Q: What surface does the binder cover on this target, a peptidylprolyl isomerase from Synechococcales?

The target sequence: MDDLQPAVQASLAALGADTLDLLRRSDLLHSLVRRQLMEQATAELTPPDELVKKALINHCRQEQLQDEAALNNWLEERHLSREELLHQLSLPLKLSKLSLDWFGLQAEARFLQRKEALDQATYSLLRVKDSGMAHELYLQLEAGEASFESLAKDHSEGPEKSSSGRVGPASLMRAHPLLRTVLRTATPGVVLEPMLIEQWWVVTRLEERHEASFDETMRQRMAAELLQNWLQIETKSVMTTLLIPQE

The starting minibinder, 91 residues long: EEEEEEEEEEEEAEEELDEFFERIFNLYGRYLNGDDSDELFEELEELRDEAEDFMDKNDDDDDDDDDDWSIQETAEYLMWLIQFLLAEMEF

Computed backbone of the complex, before any changes:
């Protein structure tokens, strides 16, 4: 992939200092820089015609534009040409192809780096304020005297009560760090001793692990993440350069 | 008769796929207009899961035309759009 910063810098410099200052003061400069990077990166890509047509149909539906005259009026009110609207609608489609072109081969390496966050688990959870209650419920679960589902439904004071204590499949990275730590090494089916997490006494049991696999859907996901990371880094770099006087 | 059933299944898949595109473009538009809420993120995750189920269901018996945008090729594009927006919200 080529270095796009010179072209983006030239495009922005052509606006002039007063315009750049207005955009900066209006909190629009970062968005403009990011958009210019997208535009330059996709400049030579052709969007799939059928998907652009679907995007236009959807746009008209969302704006309640029932015919060509309504679309033309909508465009006139916004000072847009039809060609400019189609360009705007095509940009996400072009970015999708760009991500695979630039990062498709790097996707597996990113997957391996991200695997811990991508792996999912299903677990049972209940929480109560009272330590004694938590330990009583733990003992009933350990002894097999009640199901986790019934105890969570009857006793949990957290939002998991509505799902009878069941959480997931979901990434453990979304869990509280202490909960994530114990579930990472837990044995499925073995209830863990109550633990204090902030203000809650928590009882939990890992039910199942779901390891992430690197397939074509995951390749698409990793390529998308890499493109977003590239955009973030490059936007930051351009913004830093713009703040350095070149007069 | 068997041909009619295949044609009906393909039409249902195309309608479902069009519904997925409507949802992703709507969510993308909300994001571009400044919505970075947890609700939007959760809706995108749900859409991803539904799209994965759709792709699994339609992977074995779709595609009558390899040279045009098939249901499978369109669904792969849909999945990428969902993943791209999810990645944007994480970063």
């Amino acid at each position: 992939m080529d270095d796009l910063q010179p072209a983006v810098q030239a495009s922005l410099a052509a606006l002039g200092a007063d315009t750049l200052d207005l955009l900066r003061r209006s909190d629009l400069l970062h968005s403009l820089v990011r958009r210019q990077l997208m535009e330059q990166a996709t400049a030579e890509l052709t969007p799939p015609d059928e998907l652009v047509k679907k995007a236009l149909i959807n746009h008209c539906r969302q704006e309640q534009l029932q015919d060509e005259a309504a679309l033309n009026n909508w465009l006139e009110e916004r000072h847009l040409s039809r060609e400019e609207l189609l360009h705007q609608l095509s940009l996400p489609l072009k970015l999708s192809k760009l991500s695979l072109d630039w990062f498709g081969l790097q996707a597996e390496a990113r997957f391996l780096q991200r695997k811990e966050a991508l792996d999912q688990a299903t677990y049972s959870l209940l929480r109560v304020k009272d330590s004694g209650m938590a330990h009583e419920l733990y003992l009933q679960l350990e002894a097999g005297e009640a199901s986790f589902e019934s105890l969570a439904k009857d006793h949990s004071e957290g939002p998991e009560k509505s799902s009878s204590g069941r959480v997931g499949p979901a990434s453990l990275m979304r869990a509280h760090p202490l909960l994530r730590t114990v579930l990472r090494t837990a044995t499925p089916g073995v209830v863990l001793e109550p633990m204090l997490i902030e203000q809650w006494w928590v009882v939990t049991r890992l039910e199942e692990r779901h390891e992430a696999s690197f397939d074509e859907t995951m390749r698409q996901r990793m390529a998308a993440e890499l493109l977003q990371n590239w955009l973030q880094i490059e936007t930051k770099s351009v913004m830093t350069t713009l703040l350095i006087p070149q007069e | 008769e068997e041909e009619e059933e295949e044609e009906e299944e393909e039409e249902e898949a195309e309608e479902e796929l069009d519904e997925f595109f409507e949802r992703i473009f709507n969510l993308y538009g909300r994001y571009l207009n400044g919505d970075d809420s947890d609700e939007l993120f959760e809706e995108l995750e749900e859409l991803r899961d539904e799209a994965e189920d759709f792709m699994d269901k339609n992977d074995d018996d779709d595609d009558d035309d390899d040279d045009d945008w098939s249901i499978q090729e369109t669904a792969e594009y849909l999945m990428w759009l969902i993943q791209f927006l999810l990645a944007e919200m994480e970063f």

A: A mostly helical surface, with hydrophobic patches around the target's L51, L93 and L227, bordered by charges such as R61 and R221. The binder covers it mainly with its first and third helices. All structures are computed, and every statement about binding comes from a predicted interface score, not a measurement. Swapped positions are always the binder's, and the residues they touch are the target's.

Q: The first mutant has Y to H at position 28 and F to N at position 84. Y28 grazes P92, while F84 rests against L95, A224, L227 and Q228. What happens?

A: It scores far below the start, with no reliable pose. Losing a large hydrophobic ring is a plausible cause, but the swaps are not separated.

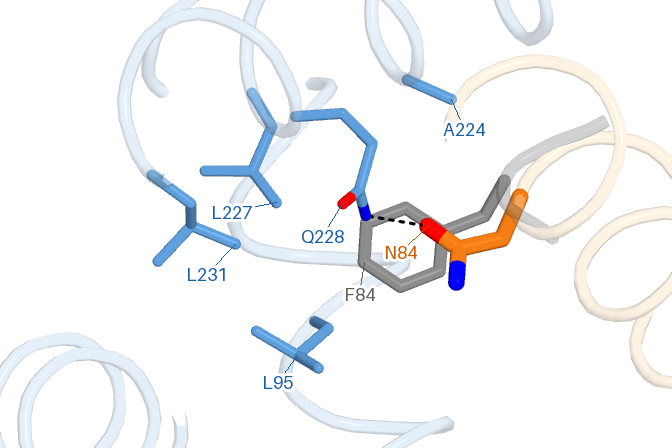
F to N at position 84 near the target's L95, A224, L227 and Q228, with the old side chain gray, the new one orange and target residues blue. These views use one predicted model apiece and draw its polar contacts as dashes; the text counts only contacts that most of the models share.

Q: What about E to P at position 22, with E to D at position 45? E22 forms a salt bridge with R61; E45 has no stable contact.

A: Binding is predicted to be weaker, and the binder cannot be placed confidently. Proline removes the charge and may distort the first helix, though D45 could contribute.

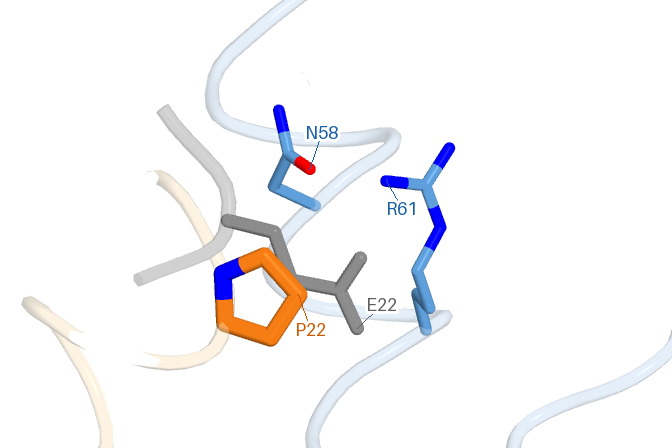
E to P at position 22, beside the target's N58 and R61.

Q: And F to W at position 41, in the second helix, where F41 has no lasting contact with the target?

A: The score is essentially unchanged. W41 makes none either, so the larger ring presumably has nothing to offer the interface.

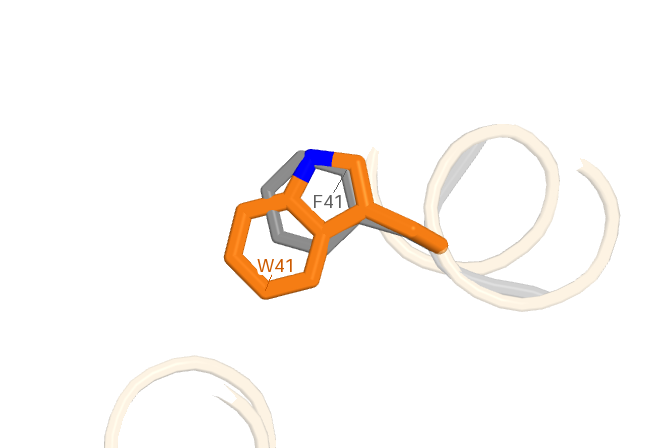
F to W at position 41, with the old binder overlaid on the new pose and no target residue nearby.

Q: Y77, in the third helix, lies against P48, L51 and L93. What does Y to W at position 77 do?

A: This mutant is predicted to bind much more tightly and becomes the working design. W77 keeps those partners and adds P47 and K97. The broader indole probably covers this patch of prolines and leucines more fully.

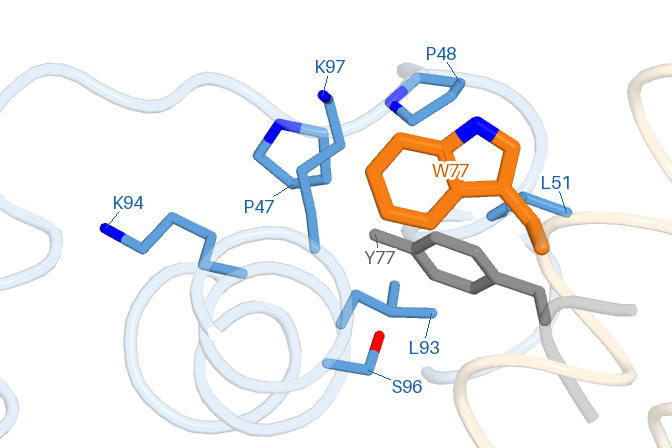
Y to W at position 77, among the target's P47, P48, L51, L93 and K97.

Q: Next come F to L at position 21 and L to R at position 81. F21 touches L51 and K54, and L81 touches P92.

A: The calculation strongly disfavors the pair and finds no trustworthy pose. Arginine may put a charge where a nonpolar side chain belongs, though either swap could be responsible.

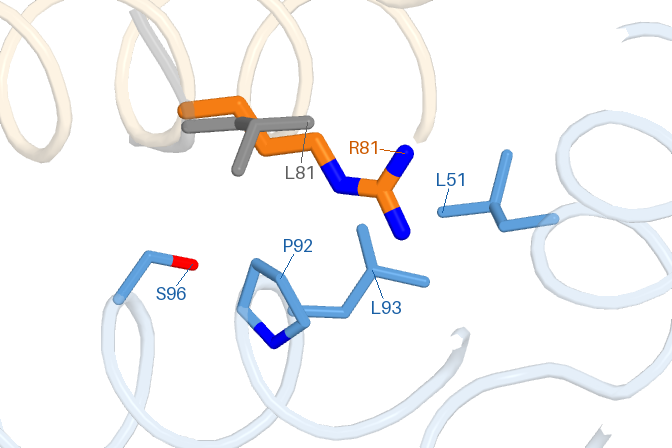
L to R at position 81, overlaid on the earlier pose near the target's L51, P92 and L93.

Q: How does F to I at position 84 fare alone? In the working design, F84 meets L95 and S96.

A: The modelled interface deteriorates. I84 touches L95 and A224 but not S96. Being hydrophobic is apparently not enough: a shorter, branched side chain may fill the space less well than a flat ring.

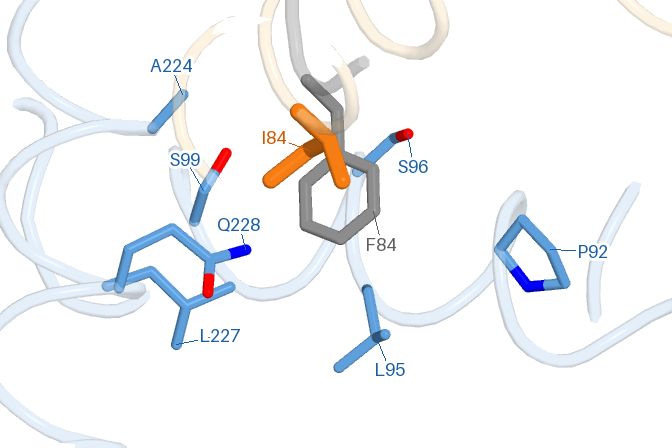
F to I at position 84, near the target's L95, S96 and A224.

Q: Consider W to Y at position 69 with T to L at position 74. W69, in a loop, now has no stable contact, and T74 only brushes L51.

A: Together they score above the working design, and both are carried forward. Y69 settles against P48, and L74 against P48 and L51. They plausibly extend the nonpolar cover around the binder's W77, but neither can be credited alone.

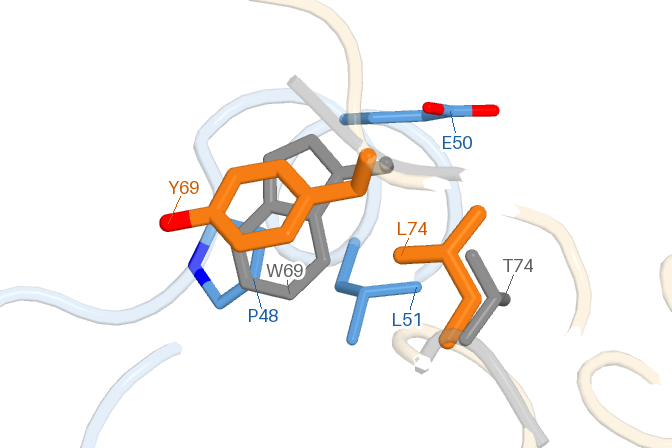
T to L at position 74 and W to Y at position 69, beside the target's P48, E50 and L51.

Q: What of E to S at position 22? E22 has its salt bridge with R61 and a backbone hydrogen bond with N58.

A: Predicted binding stays about level. S22 hydrogen-bonds to R61 instead, suggesting that the charge is dispensable.

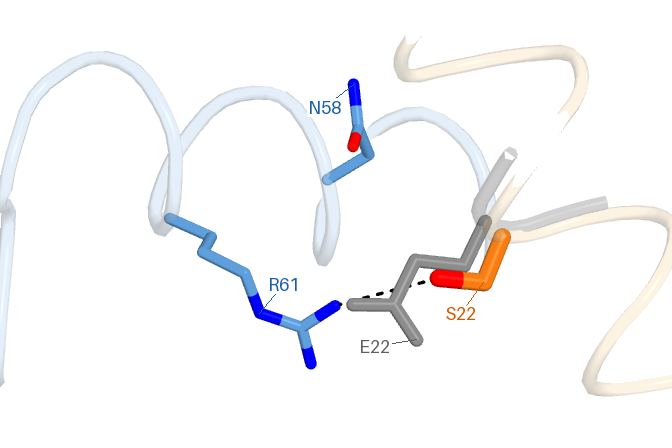
E to S at position 22, near the target's N58 and R61.

Q: Then take E to Y at position 22, giving up the same E22 contacts, plus E to N at position 88, where E88 leans on Q228.

A: The calculation has no real preference. Y22 lies against K54 and I57, while N88 stays on Q228 and hydrogen-bonds to it. The new contacts may simply offset those lost.

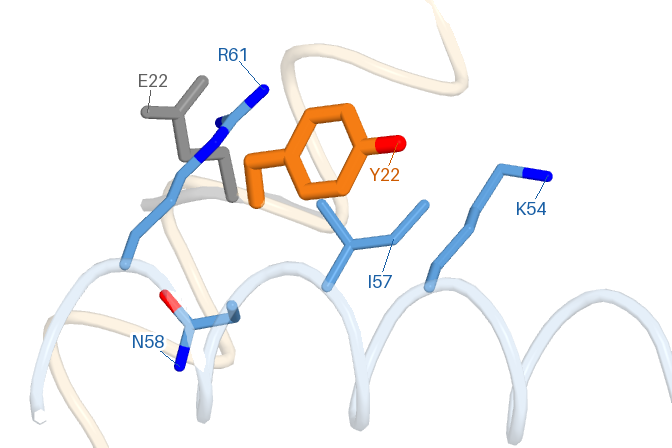
E to Y at position 22, with the target's K54, I57, N58 and R61.

Q: Suppose F to L at position 21 comes with D to V at position 38. F21 sits on L51 and K54; D38 holds nothing on the target.

A: The mutant scores about the same. L21 keeps both partners, and V38 finds none. Leucine seems adequate here, pointing to the binder's R81 as the likelier problem in the earlier pairing.

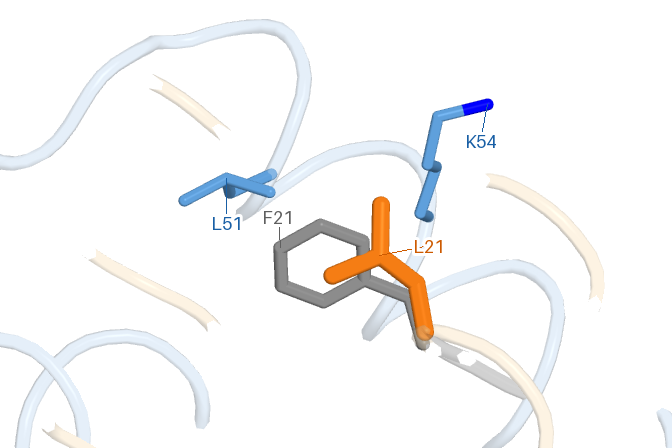
F to L at position 21, against the target's L51 and K54.

Q: And Y to H at position 28 by itself, with Y28 now resting on P92?

A: By the model, it is about as likely to bind. H28 also rests on P92, so the smaller ring appears sufficient. That casts suspicion on the binder's N84 in the first mutant, although the background differs.

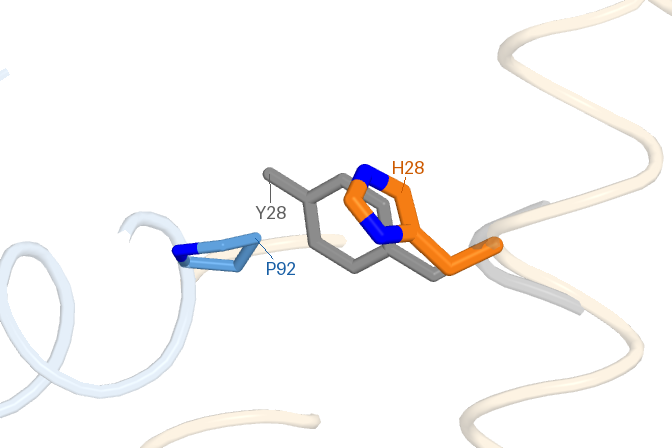
Y to H at position 28, beside the target's P92.

Q: What follows from F to Q at position 84 and F to R at position 91? F84 touches L95, S96 and Q228; F91 touches Q228, N229 and Q232.

A: Much weaker binding is predicted. Q84 retains only L95, and R91 has no stable partner. Replacing both rings with polar side chains probably costs packing, in unknown shares.

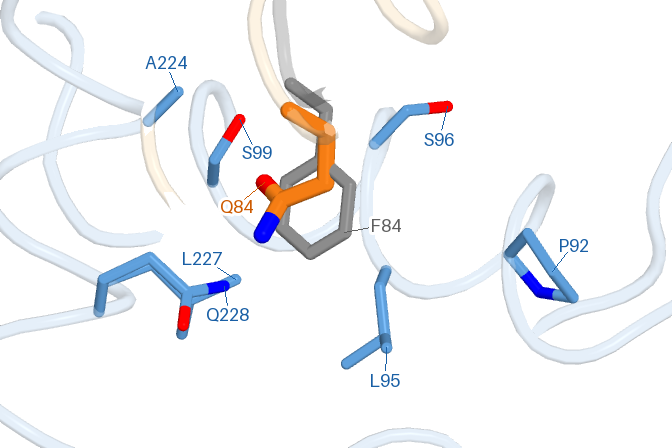
F to Q at position 84, near the target's L95, S96 and Q228.

Q: Y69 lies on P48. How does Y to N at position 69 compare?

A: The score hardly moves, although N69 loses that contact. This suggests that the binder's L74 supplies most of the earlier joint gain.

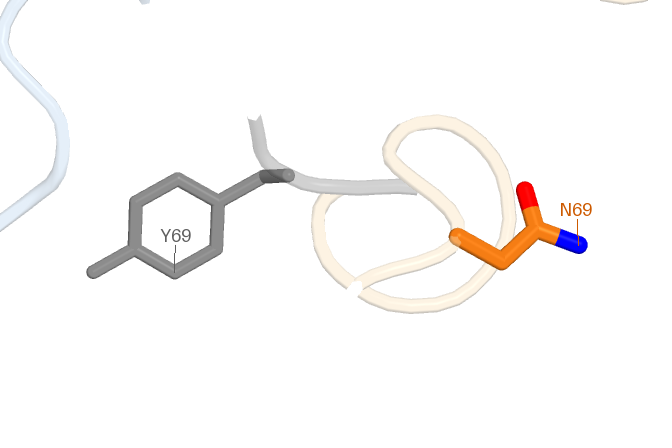
Y to N at position 69, with the old binder overlaid on the new pose and no target residue close by.

Q: Now A to E at position 87 and E to Y at position 90. A87 fits against A224 and E225. E90 forms salt bridges with R114 and R221, while sitting near E225.

A: This mutant is less likely to bind, by the model. E87 keeps its neighbors but brings a negative charge beside E225, and Y90 loses the salt bridges without replacement. Either repulsion or lost attraction could explain it.

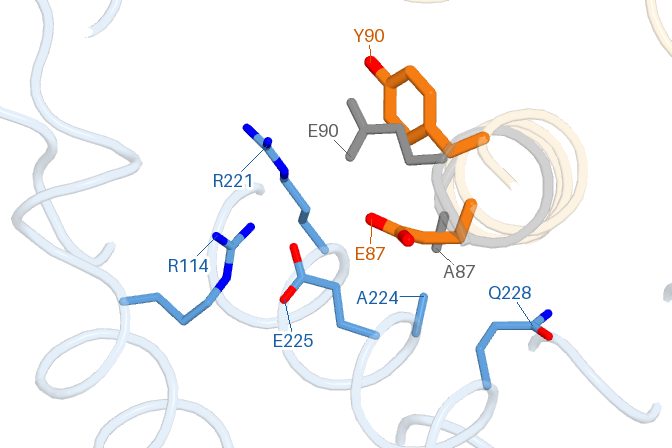
A to E at position 87 and E to Y at position 90, near the target's R114, R221, A224 and E225.

Q: What about F to M at position 25 with F to L at position 84? F25 covers K54, A55 and N58; F84 meets L95, S96 and Q228.

A: The modelled interface deteriorates sharply. M25 keeps only N58, and L84 loses Q228. Both remain hydrophobic, so size and shape likely matter, though the effect of position 25 is not isolated.

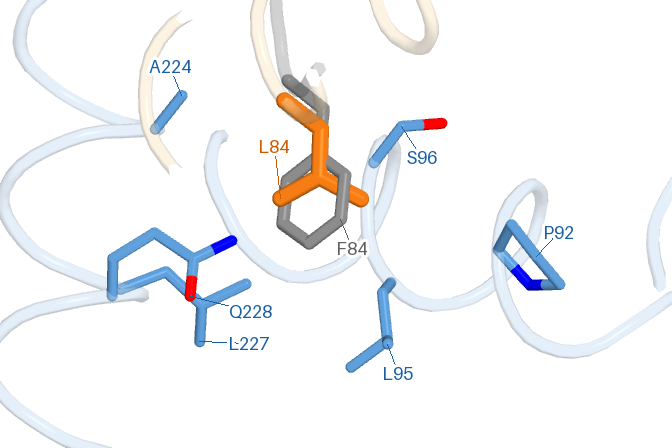
F to L at position 84, near the target's L95, S96 and Q228.

Q: Take E to S at position 22 together with M to F at position 79. E22 bonds with N58 and R61, while M79 skims Q220.

A: The result scores far below the working design. S22 hydrogen-bonds to N58 and R61, and F79 presses against T217 and Q220. Since S22 alone is neutral, F79 or the combination is implicated. The contacts do not explain why.

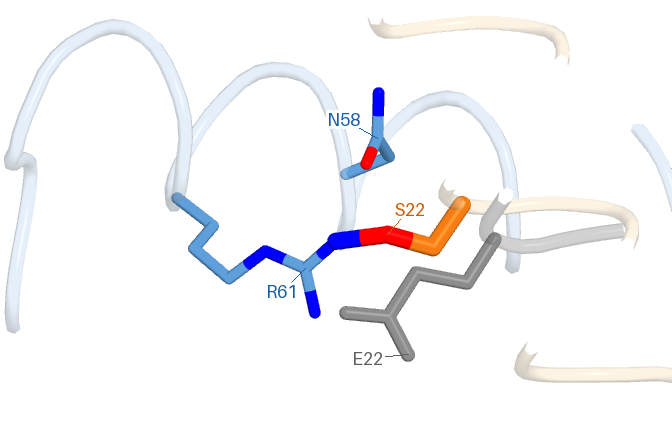
E to S at position 22, beside the target's N58 and R61.

Q: L86 rests against R221. What does L to Y at position 86 bring?

A: No appreciable change in predicted binding. Y86 rests on R221 too, so either side chain seems able to lie along the arginine.

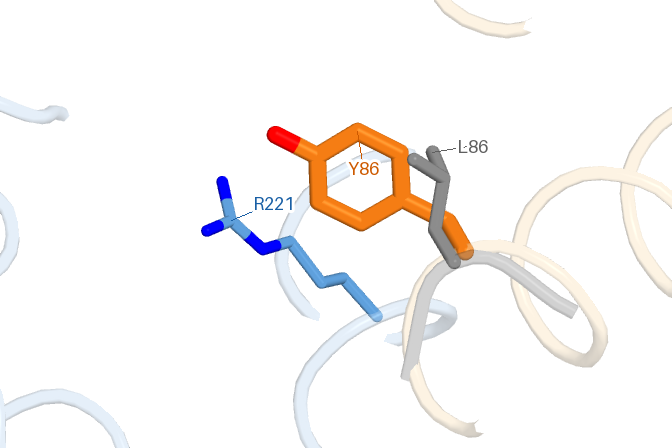
L to Y at position 86, next to the target's R221.

Q: And Y to F at position 28 with R to G at position 30? Y28 sits on P92, and R30 just reaches Q62.

A: They are strongly disfavored by the calculation. F28 still touches P92, while G30 has no stable contact. Glycine may loosen the first helix, and the binder's N26 does lose its bond with Q62, but the missing tyrosine hydroxyl could also matter.

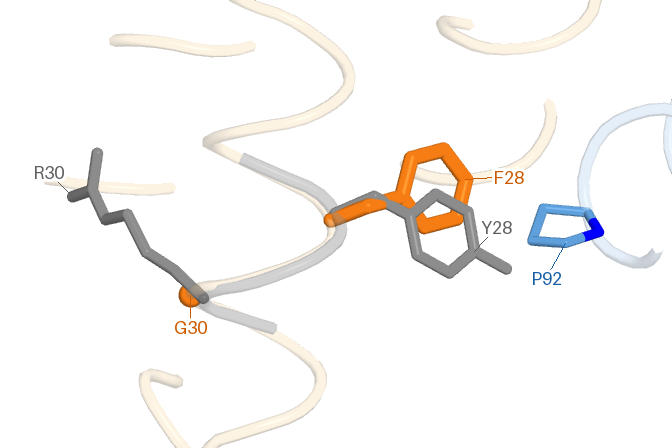
Y to F at position 28 and R to G at position 30, with the target's P92.

Q: Which design comes out best overall?

A: The one carrying Y to W at position 77, W to Y at position 69 and T to L at position 74. It scores far above the start, with a confidently predicted interface.

Its sequence: EEEEEEEEEEEEAEEELDEFFERIFNLYGRYLNGDDSDELFEELEELRDEAEDFMDKNDDDDDDDDDDYSIQELAEWLMWLIQFLLAEMEF

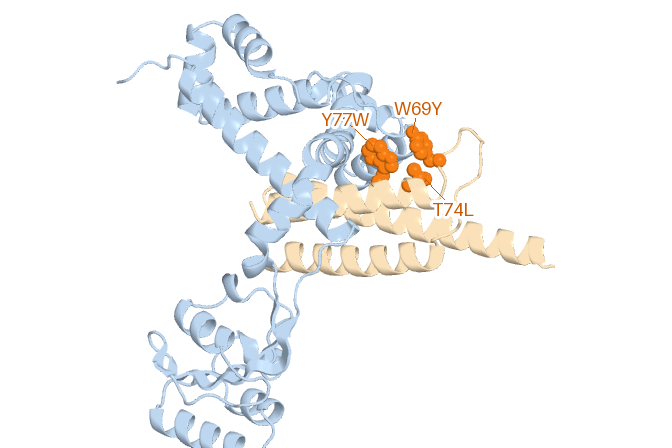
The final complex, with the target pale blue, the binder pale orange and side chains that differ from the start as orange spheres.

Q: So what does this target want from a binder?

A: The predictions favor broad nonpolar cover of the target's P48, L51 and L93, with tryptophan at binder position 77 and probably leucine at 74. They favor phenylalanine at 84, against the target's L95, over the smaller or polar alternatives tried. On evidence from paired swaps, they also favor keeping the binder's F25, L81 and F91, a small A87, and an acidic E90 facing the target's R114 and R221.

Binder positions 21, 22, 28, 69, 86 and 88 tolerate some substitutions without a predicted gain. The likely things to avoid are proline or glycine within the first helix, arginine at 81, phenylalanine at 79, and added negative charge beside the target's E225.